Side-chain edits in a minibinder directed at a CZB domain

The target is a CZB domain-containing protein from Campylobacterales, of which the sequence used here may represent a single domain. The site is a mostly helical surface where hydrophobic side chains lie among charged ones.

Target sequence: MSLAKLDHIIWKVNTYLSVIEGKEVFNFVDYHNCRLGKWYYEGDGKRGFSKVLSYKDLETPHSDVHNATKLIFDVLKSSPEDIKEIEKHLIAMEESSKKVFEVLDKILQEKDETLN

Starting binder, 83 residues: DSEVIDELIEIVEKFVNNEITLKELKLILKELEKRYGSPSKRAIKFISLIFKVFAKVYDFSDDDEKKVKKNLSLIFKKFKKSQ

In silico complex, binder last:
């Protein structure tokens, strides 16, 4: 769980850095194949948390974070000075990220309640 | 331009450390944008954009302000290393 949260923060930081520099500073990875995605679909997340009520709520906001970065990279390639388009996608990314953290916190709380 | 980048990092660190307010930070960034040429102007513009994004998404209550400052510290720490 903690490594998944850390990787999510690192993803956002690298997206903001790409915007500042005007070019992709890290390789895009779809939401199934990042560390959070692997945790969710293949790893300890699926094994330990798949029965938790809020577990299924993670997929959409998580995919939306990745999609926002993909759209930003498209803008950086075609129109790297298009501040309005970049702003739109950064807002979408940050709003979806806020939801990811809220869902991850709910998953942990619900797991803790079932163990007690 | 390393001088502009160092100045930007210093100003963001002052905001993170509660030495200046968000309003003061926005004014300083606007003034820097007028002072510097095209490549430095891009960096200043997109840093200002990051603050605008955070202001739009987060309520600057005490809890949200702490989250914003933590995220900004991480962004600028990595930005400094990439220089």
């Amino acid at each position: 769980m903690s490594l998944a949260k850390l990787d999510h923060i690192i993803w956002k930081v690298n997206t903001y850095l790409s915007v500042i520099e005007g070019k992709e500073v890290f390789n895009f990875v779809d939401y199934h194949n990042c560390r959070l995605g692997k945790w969710y679909y293949e790893g300890d997340g699926k094994r330990g948390f798949s029965k938790v009520l809020s577990y299924k709520d993670l997929e959409t906001p998580h995919s939306d974070v990745h999609n926002a970065t993909k759209l930003i990279f498209d803008v950086l390639k075609s129109s790297p000075e298009d501040i309005k388009e970049i702003e739109k996608h950064l807002i979408a990314m940050e709003e979806s990220s806020k939801k990811v953290f809220e869902v991850l916190d709910k998953i942990l709380q619900e797991k803790d309640e079932t163990l007690n | 331009d390393s001088e502009v980048i160092d100045e930007l990092i210093e100003i963001v660190e002052k905001f993170v450390n509660n030495e200046i307010t968000l309003k003061e930070l926005k004014l300083i960034l606007k003034e820097l944008e007028k002072r510097y040429g095209s490549p430095s102007k891009r960096a200043i513009k997109f840093i200002s954009l990051i603050f605008k994004v955070f202001a739009k998404v987060y309520d600057f209550s005490d809890d949200d302000e702490k989250k914003v400052k933590k995220n900004l510290s991480l962004i600028f720490k990595k930005f400094k290393k990439s220089q």

The binder's third helix lies mainly along target residues Ile83 to Glu95, and its fourth along target Val13 to Glu21. Every structure and outcome below comes from computational prediction, and none is measured. Each step edits the binder and is compared with the parent sequence, the best design up to that point.

Step 1. Asn71Met changes a fourth-helix residue that only grazes target Lys12 and Glu94. Under this edit, the predicted affinity moves upward. Methionine packs against target Lys12, Val13 and Tyr16, probably because its longer, flexible, nonpolar chain reaches surface that asparagine leaves uncovered. The edit is carried forward.

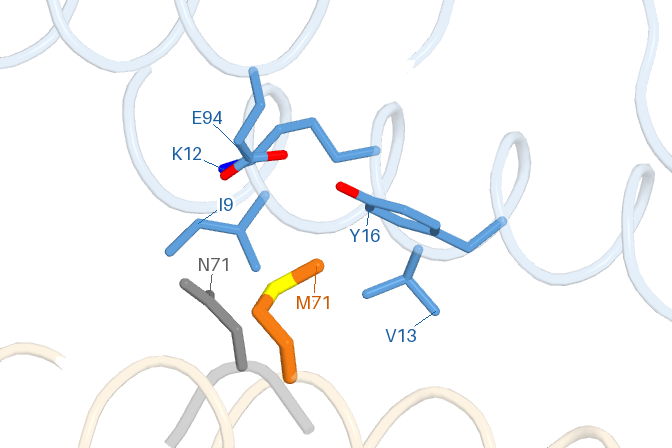
Asn71Met near target Lys12, Val13 and Tyr16, with the old side chain gray, the new one orange and target residues blue. Each close-up shows one of several predicted models, with close polar atoms joined by dashes; only those that persist from model to model count as bonds in the text.

Step 2. Val53Thr/Phe76Ser alters a third-helix valine resting on target Leu90, Ile91 and Glu94, and a fourth-helix phenylalanine brushing target Ile20. On evaluation, the variant is predicted to bind more weakly than the parent. Thr53 loses Glu94, and Ser76 makes no steady contact. Both edits give up nonpolar surface, so either may be responsible.

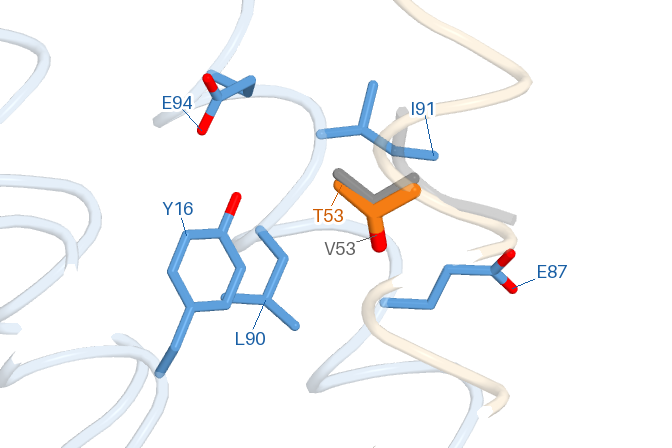
Val53Thr beside target Leu90, Ile91 and Glu94.

Step 3. Val53Ala shortens the same valine, on target Leu90, Ile91 and Glu94, with no accompanying edit. Next to the parent, this variant is expected to bind worse. Alanine reaches only Leu90, which suggests that valine's branched hydrocarbon is needed to cover this patch.

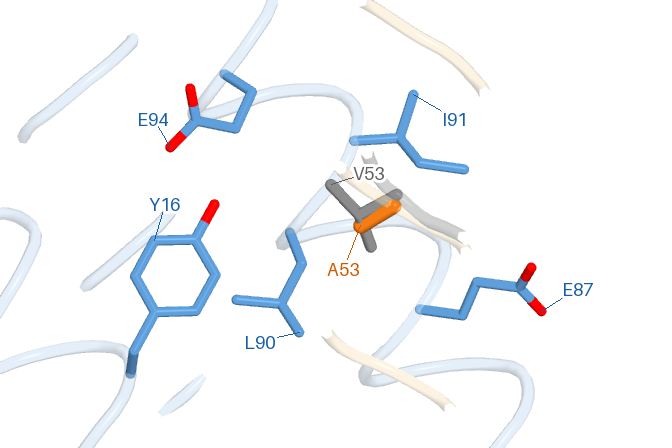
Val53Ala with target Leu90, Ile91 and Glu94.

Step 4. Ile50Lys/Tyr58Phe edits two third-helix residues. Ile50 packs on target Tyr16 and Ile20, while Tyr58 hydrogen-bonds to target Glu94 and lies against Glu94 and Lys98. Predicted affinity falls sharply, and no reliable complex is obtained. A charge on a hydrophobic patch and the loss of a hydrogen-bonding hydroxyl are both plausible causes.

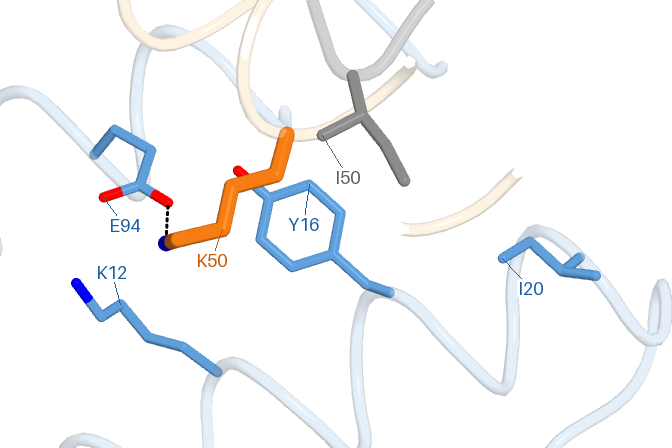
Ile50Lys near target Tyr16 and Ile20.

Step 5. Glu33Ala/Met71Asn replaces a second-helix glutamate with no steady target contact and the methionine on target Lys12, Val13 and Tyr16. The modelled binding is weaker than the parent's. Ala33 stays off the interface, and Asn71 makes only glancing contacts. Given step 1, the reversion is the likelier cause.

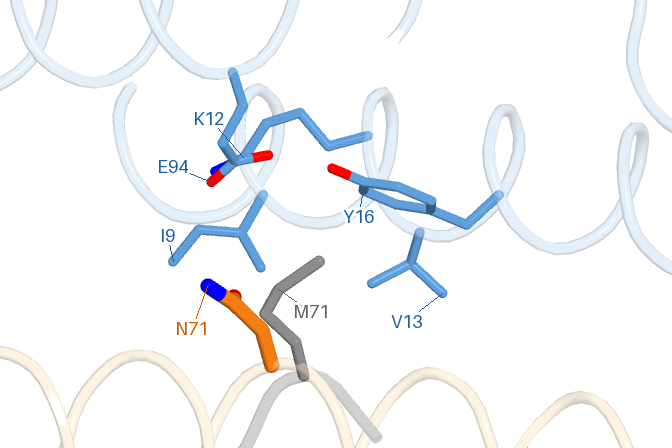
Met71Asn near target Lys12, Val13 and Tyr16.

Step 6. Lys45Ala/Tyr58Arg removes a third-helix lysine that packs on target Ile83 and the tyrosine that engages target Glu94 and Lys98. Beside the parent, the variant is predicted to bind far worse, and its placement is uncertain. Arginine could in principle pair with Glu94, but may be repelled by Lys98; the lost lysine may also contribute.

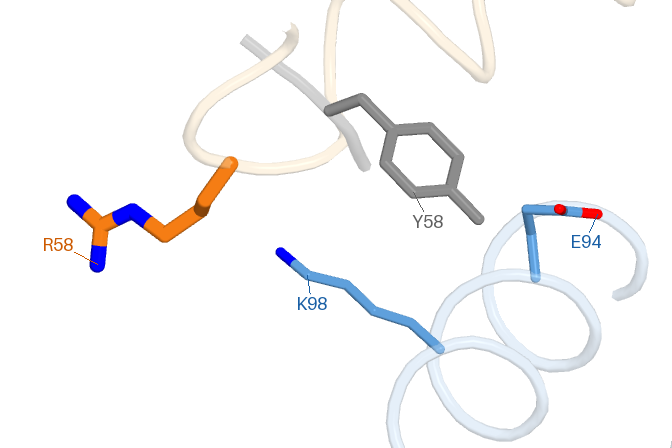
Tyr58Arg, laid onto the earlier design's pose, with target Glu94 and Lys98.

Step 7. Val53Tyr/Tyr58Phe changes the valine on target Leu90, Ile91 and Glu94 and the tyrosine hydrogen-bonded to Glu94. The computed affinity drops steeply, again without a dependable pose. A ring at 53 may be too bulky, and phenylalanine cannot make the hydrogen bond. Each replacement of Tyr58 so far accompanies a large loss, though always with a second edit.

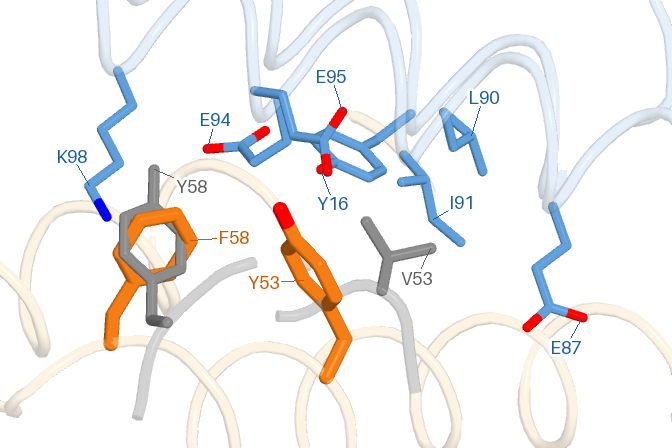
Val53Tyr/Tyr58Phe, laid onto the earlier design's pose, with target Leu90, Ile91, Glu94 and Lys98.

Step 8. Val57Thr/Met71Tyr alters a third-helix valine on target Ile91, Glu94 and Glu95, and the methionine on target Lys12, Val13 and Tyr16. This binder is expected to bind more weakly than the parent. Tyr71 hydrogen-bonds to Lys12 and Glu94 but leaves Tyr16; Thr57 gains a backbone hydrogen bond with target Lys98 but leaves Ile91 and Glu95. The new polar contacts apparently do not repay the lost packing.

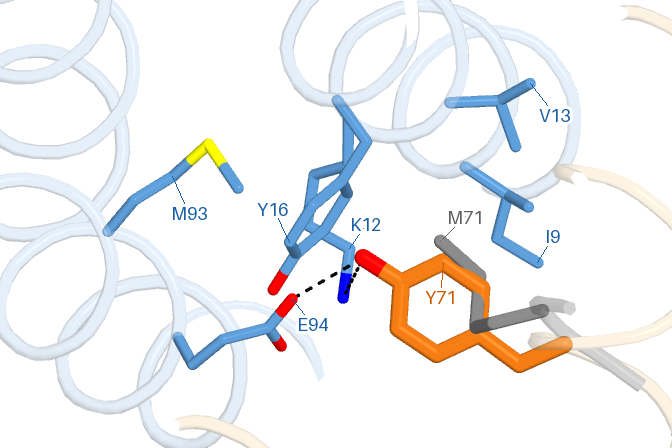
Met71Tyr among target Lys12, Val13, Tyr16 and Glu94.

Step 9. Met71Glu puts an acid in place of the methionine on target Lys12, Val13 and Tyr16. Relative to the parent, predicted binding is worse. Glutamate forms a salt bridge with Lys12, but gives up the packing and sits near the like charge of target Glu94. Of the residues tried here, only methionine packs on Tyr16, which may explain its advantage.

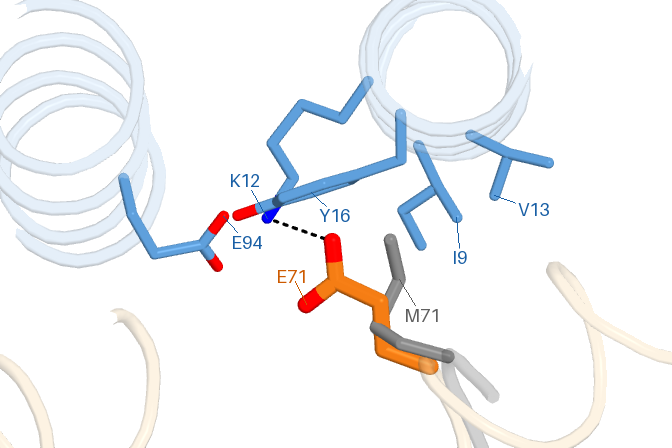
Met71Glu near target Lys12, Tyr16 and Glu94.

Step 10. Ser48Tyr enlarges a third-helix residue that has no steady contact with the target. Under this edit, the modelled affinity rises. The tyrosine makes no steady contact either, and binder Met71 loses its packing on target Lys12, so the contacts do not explain the gain. The variant becomes the parent sequence.

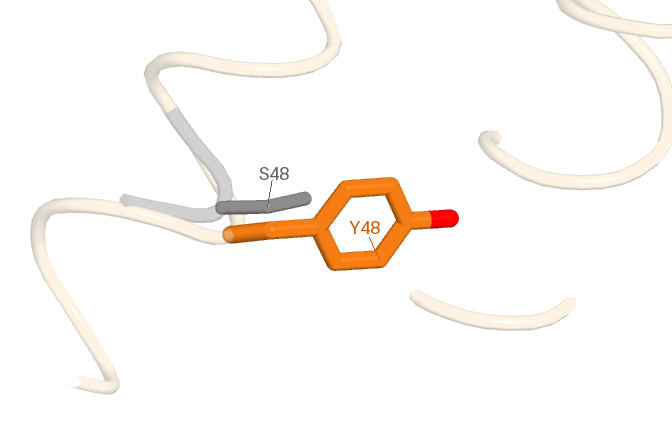
Ser48Tyr, with no target residue close enough to be drawn.

Step 11. Phe54Leu replaces a third-helix ring that lies against target Glu94. The resulting binder is predicted to bind more weakly than the parent. Leucine keeps that contact, but binder Phe46 shifts from target Tyr16 and Ile20 to Ile83. The larger ring may help hold the surrounding interface in position.

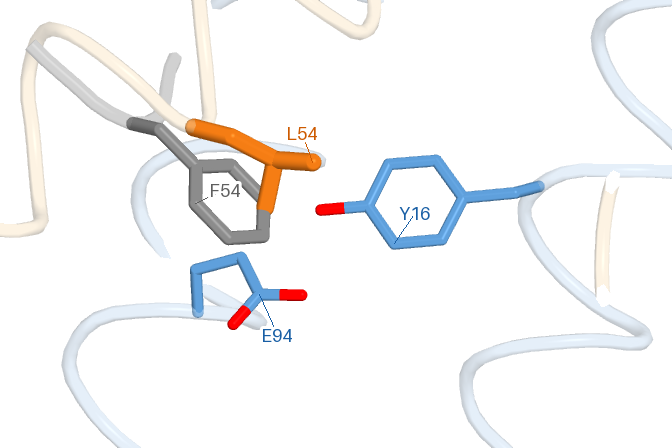
Phe54Leu with target Tyr16 and Glu94.

Step 12. Lys78Ala truncates a fourth-helix lysine that hydrogen-bonds to target Asn14 and packs on Leu17. Next to the parent, the variant is computed to bind worse. Alanine only skims target Val13 and Leu17, and binder Phe46 shifts as in step 11. Lysine probably suits this spot by offering both a hydrocarbon stem and a polar tip.

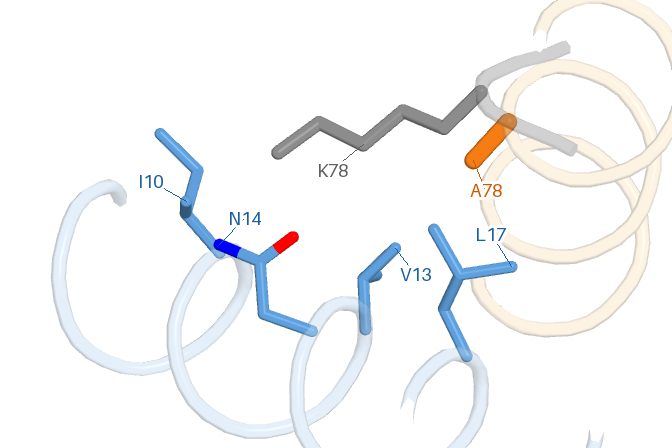
Lys78Ala near target Val13, Asn14 and Leu17.

Step 13. Asp1Ser/Phe79Tyr changes the binder's first residue, which has no steady target contact, and a fourth-helix ring on target Leu17, Ile20 and Glu21. The predicted affinity moves upward. Tyr79 keeps Leu17 and Glu21 but releases Ile20, on which binder Ile5 now packs, and binder Ile75 gains Leu17. This repacking may help, although neither edit is tested alone. Both are carried forward.

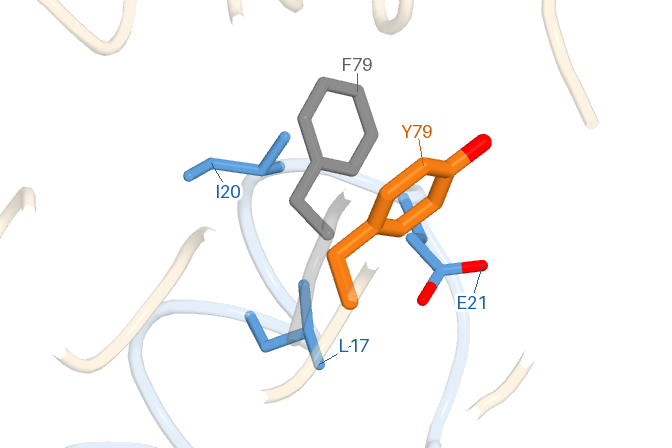
Phe79Tyr against target Leu17, Ile20 and Glu21.

Step 14. Ile50Thr puts a smaller, polar residue where isoleucine packs on target Tyr16. On evaluation, predicted binding is weaker than the parent's. Threonine makes only marginal contact with the ring, and binder Ile5 loses target Ile20. Despite contacts gained elsewhere, the position appears to favor a larger nonpolar side chain.

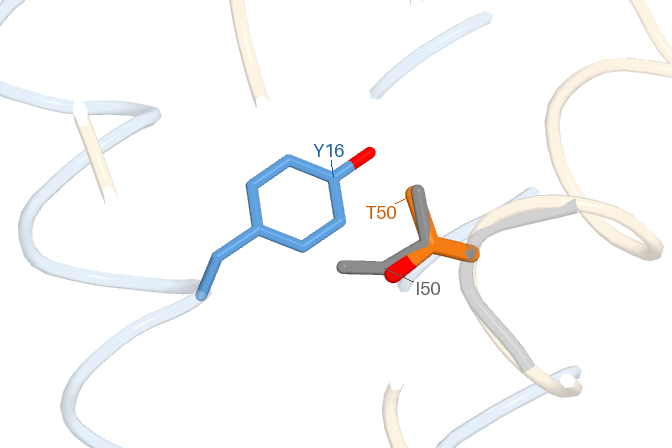
Ile50Thr beside target Tyr16.

Step 15. Val57Asp/Tyr79Lys replaces the valine on target Ile91, Glu94 and Glu95 and the tyrosine on target Leu17 and Glu21. Against the parent, the variant is expected to bind far worse, and no credible arrangement emerges. Aspartate would face two glutamates, and lysine would remove a ring from Leu17; their separate effects are unknown.

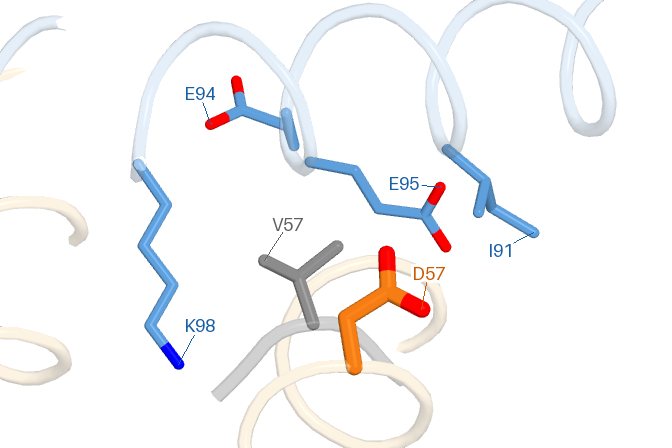
Val57Asp near target Ile91, Glu94 and Glu95.

Step 16. Ile50Thr/Leu74Arg edits the isoleucine on target Tyr16 and a fourth-helix leucine on target Val13. The computed affinity falls sharply. Thr50 still meets Tyr16 and Arg74 packs on target Ile9 and Val13, but binder Tyr58 loses its packing on Glu94, and binder Ile75 leaves Leu17. The loss exceeds that of Ile50Thr alone, suggesting that a charge is unwelcome on this hydrophobic patch.

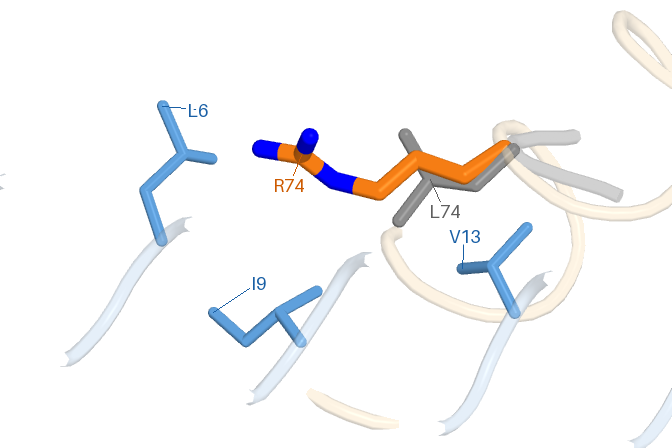
Leu74Arg near target Leu6, Ile9 and Val13.

Step 17. Ile50Thr/Lys52Arg changes the isoleucine on target Tyr16 and a third-helix lysine that packs and forms a salt bridge with target Glu87, close to target Lys84. This binder is predicted to bind more weakly than the parent. Arg52 keeps the salt bridge without the packing, and Thr50 stays on Tyr16. Ile50Thr could account for the loss, which arginine does not reverse.

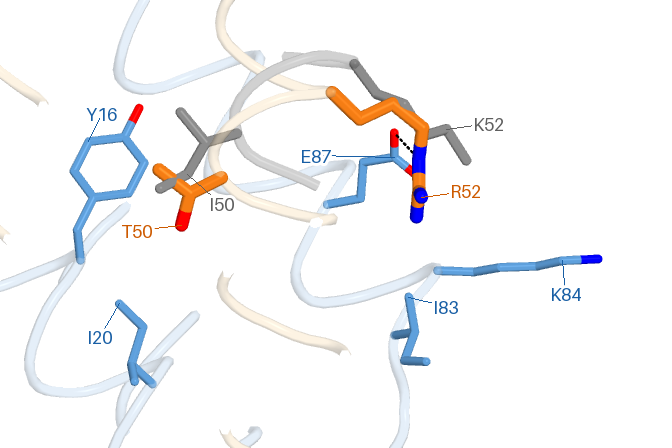
Ile50Thr/Lys52Arg with target Tyr16, Lys84 and Glu87.

Step 18. Ile9Val/Lys45Ile alters residues in the binder's first and third helices, neither in steady contact with the target in this parent. Next to the parent, the variant is expected to bind better. Binder Val9 stays off the interface, Ile45 lightly touches target Ile83, and binder Ile5 gains target Glu21. A nonpolar neighbor may suit Ile83, but these small changes explain little and credit neither edit alone. Both are retained.

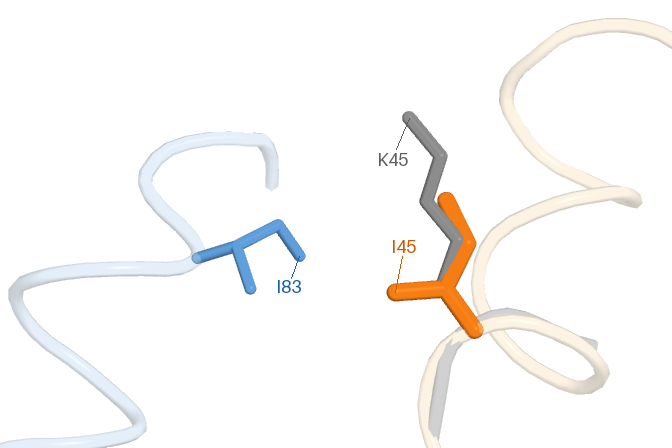
Lys45Ile near target Ile83.

The best design is that of step 18, which carries Asp1Ser/Ile9Val/Lys45Ile/Ser48Tyr/Asn71Met/Phe79Tyr. It has a confidently modelled interface and is predicted to bind far better than the starting binder.

Final binder: SSEVIDELVEIVEKFVNNEITLKELKLILKELEKRYGSPSKRAIIFIYLIFKVFAKVYDFSDDDEKKVKKMLSLIFKKYKKSQ

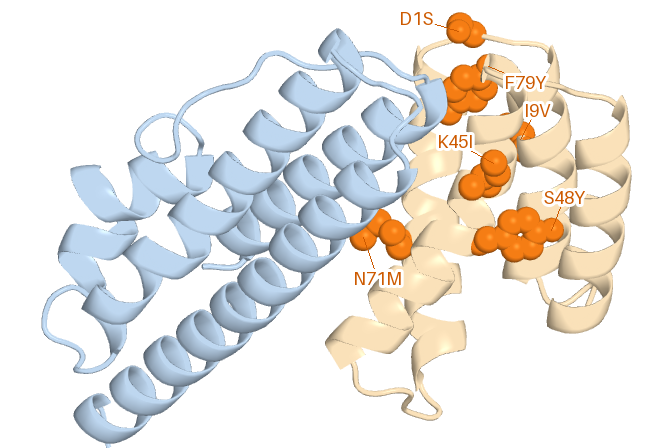
The final complex, with the target pale blue, the binder pale orange and side chains that differ from the start as orange spheres.

On this target, the predictions favor close nonpolar packing across two stretches. Along target Val13 to Ile20, they favor methionine at binder position 71, isoleucine at 50 and leucine at 74, with Phe46 and Ile75 adding cover and a ring at 79 on target Leu17. Along target Leu90 to Glu95, they favor valine at binder position 53, phenylalanine at 54 and, less certainly, valine at 57.

The favored polar residues pack as well as bond: binder Lys78 at target Asn14 and Leu17 and, on evidence from paired edits only, Tyr58 at target Glu94 and Lys52 at target Glu87. The predictions argue against shrinking the packing residues, placing charges on the hydrophobic patches or an acid near target Glu94, and trading nonpolar contact for a new hydrogen bond or salt bridge.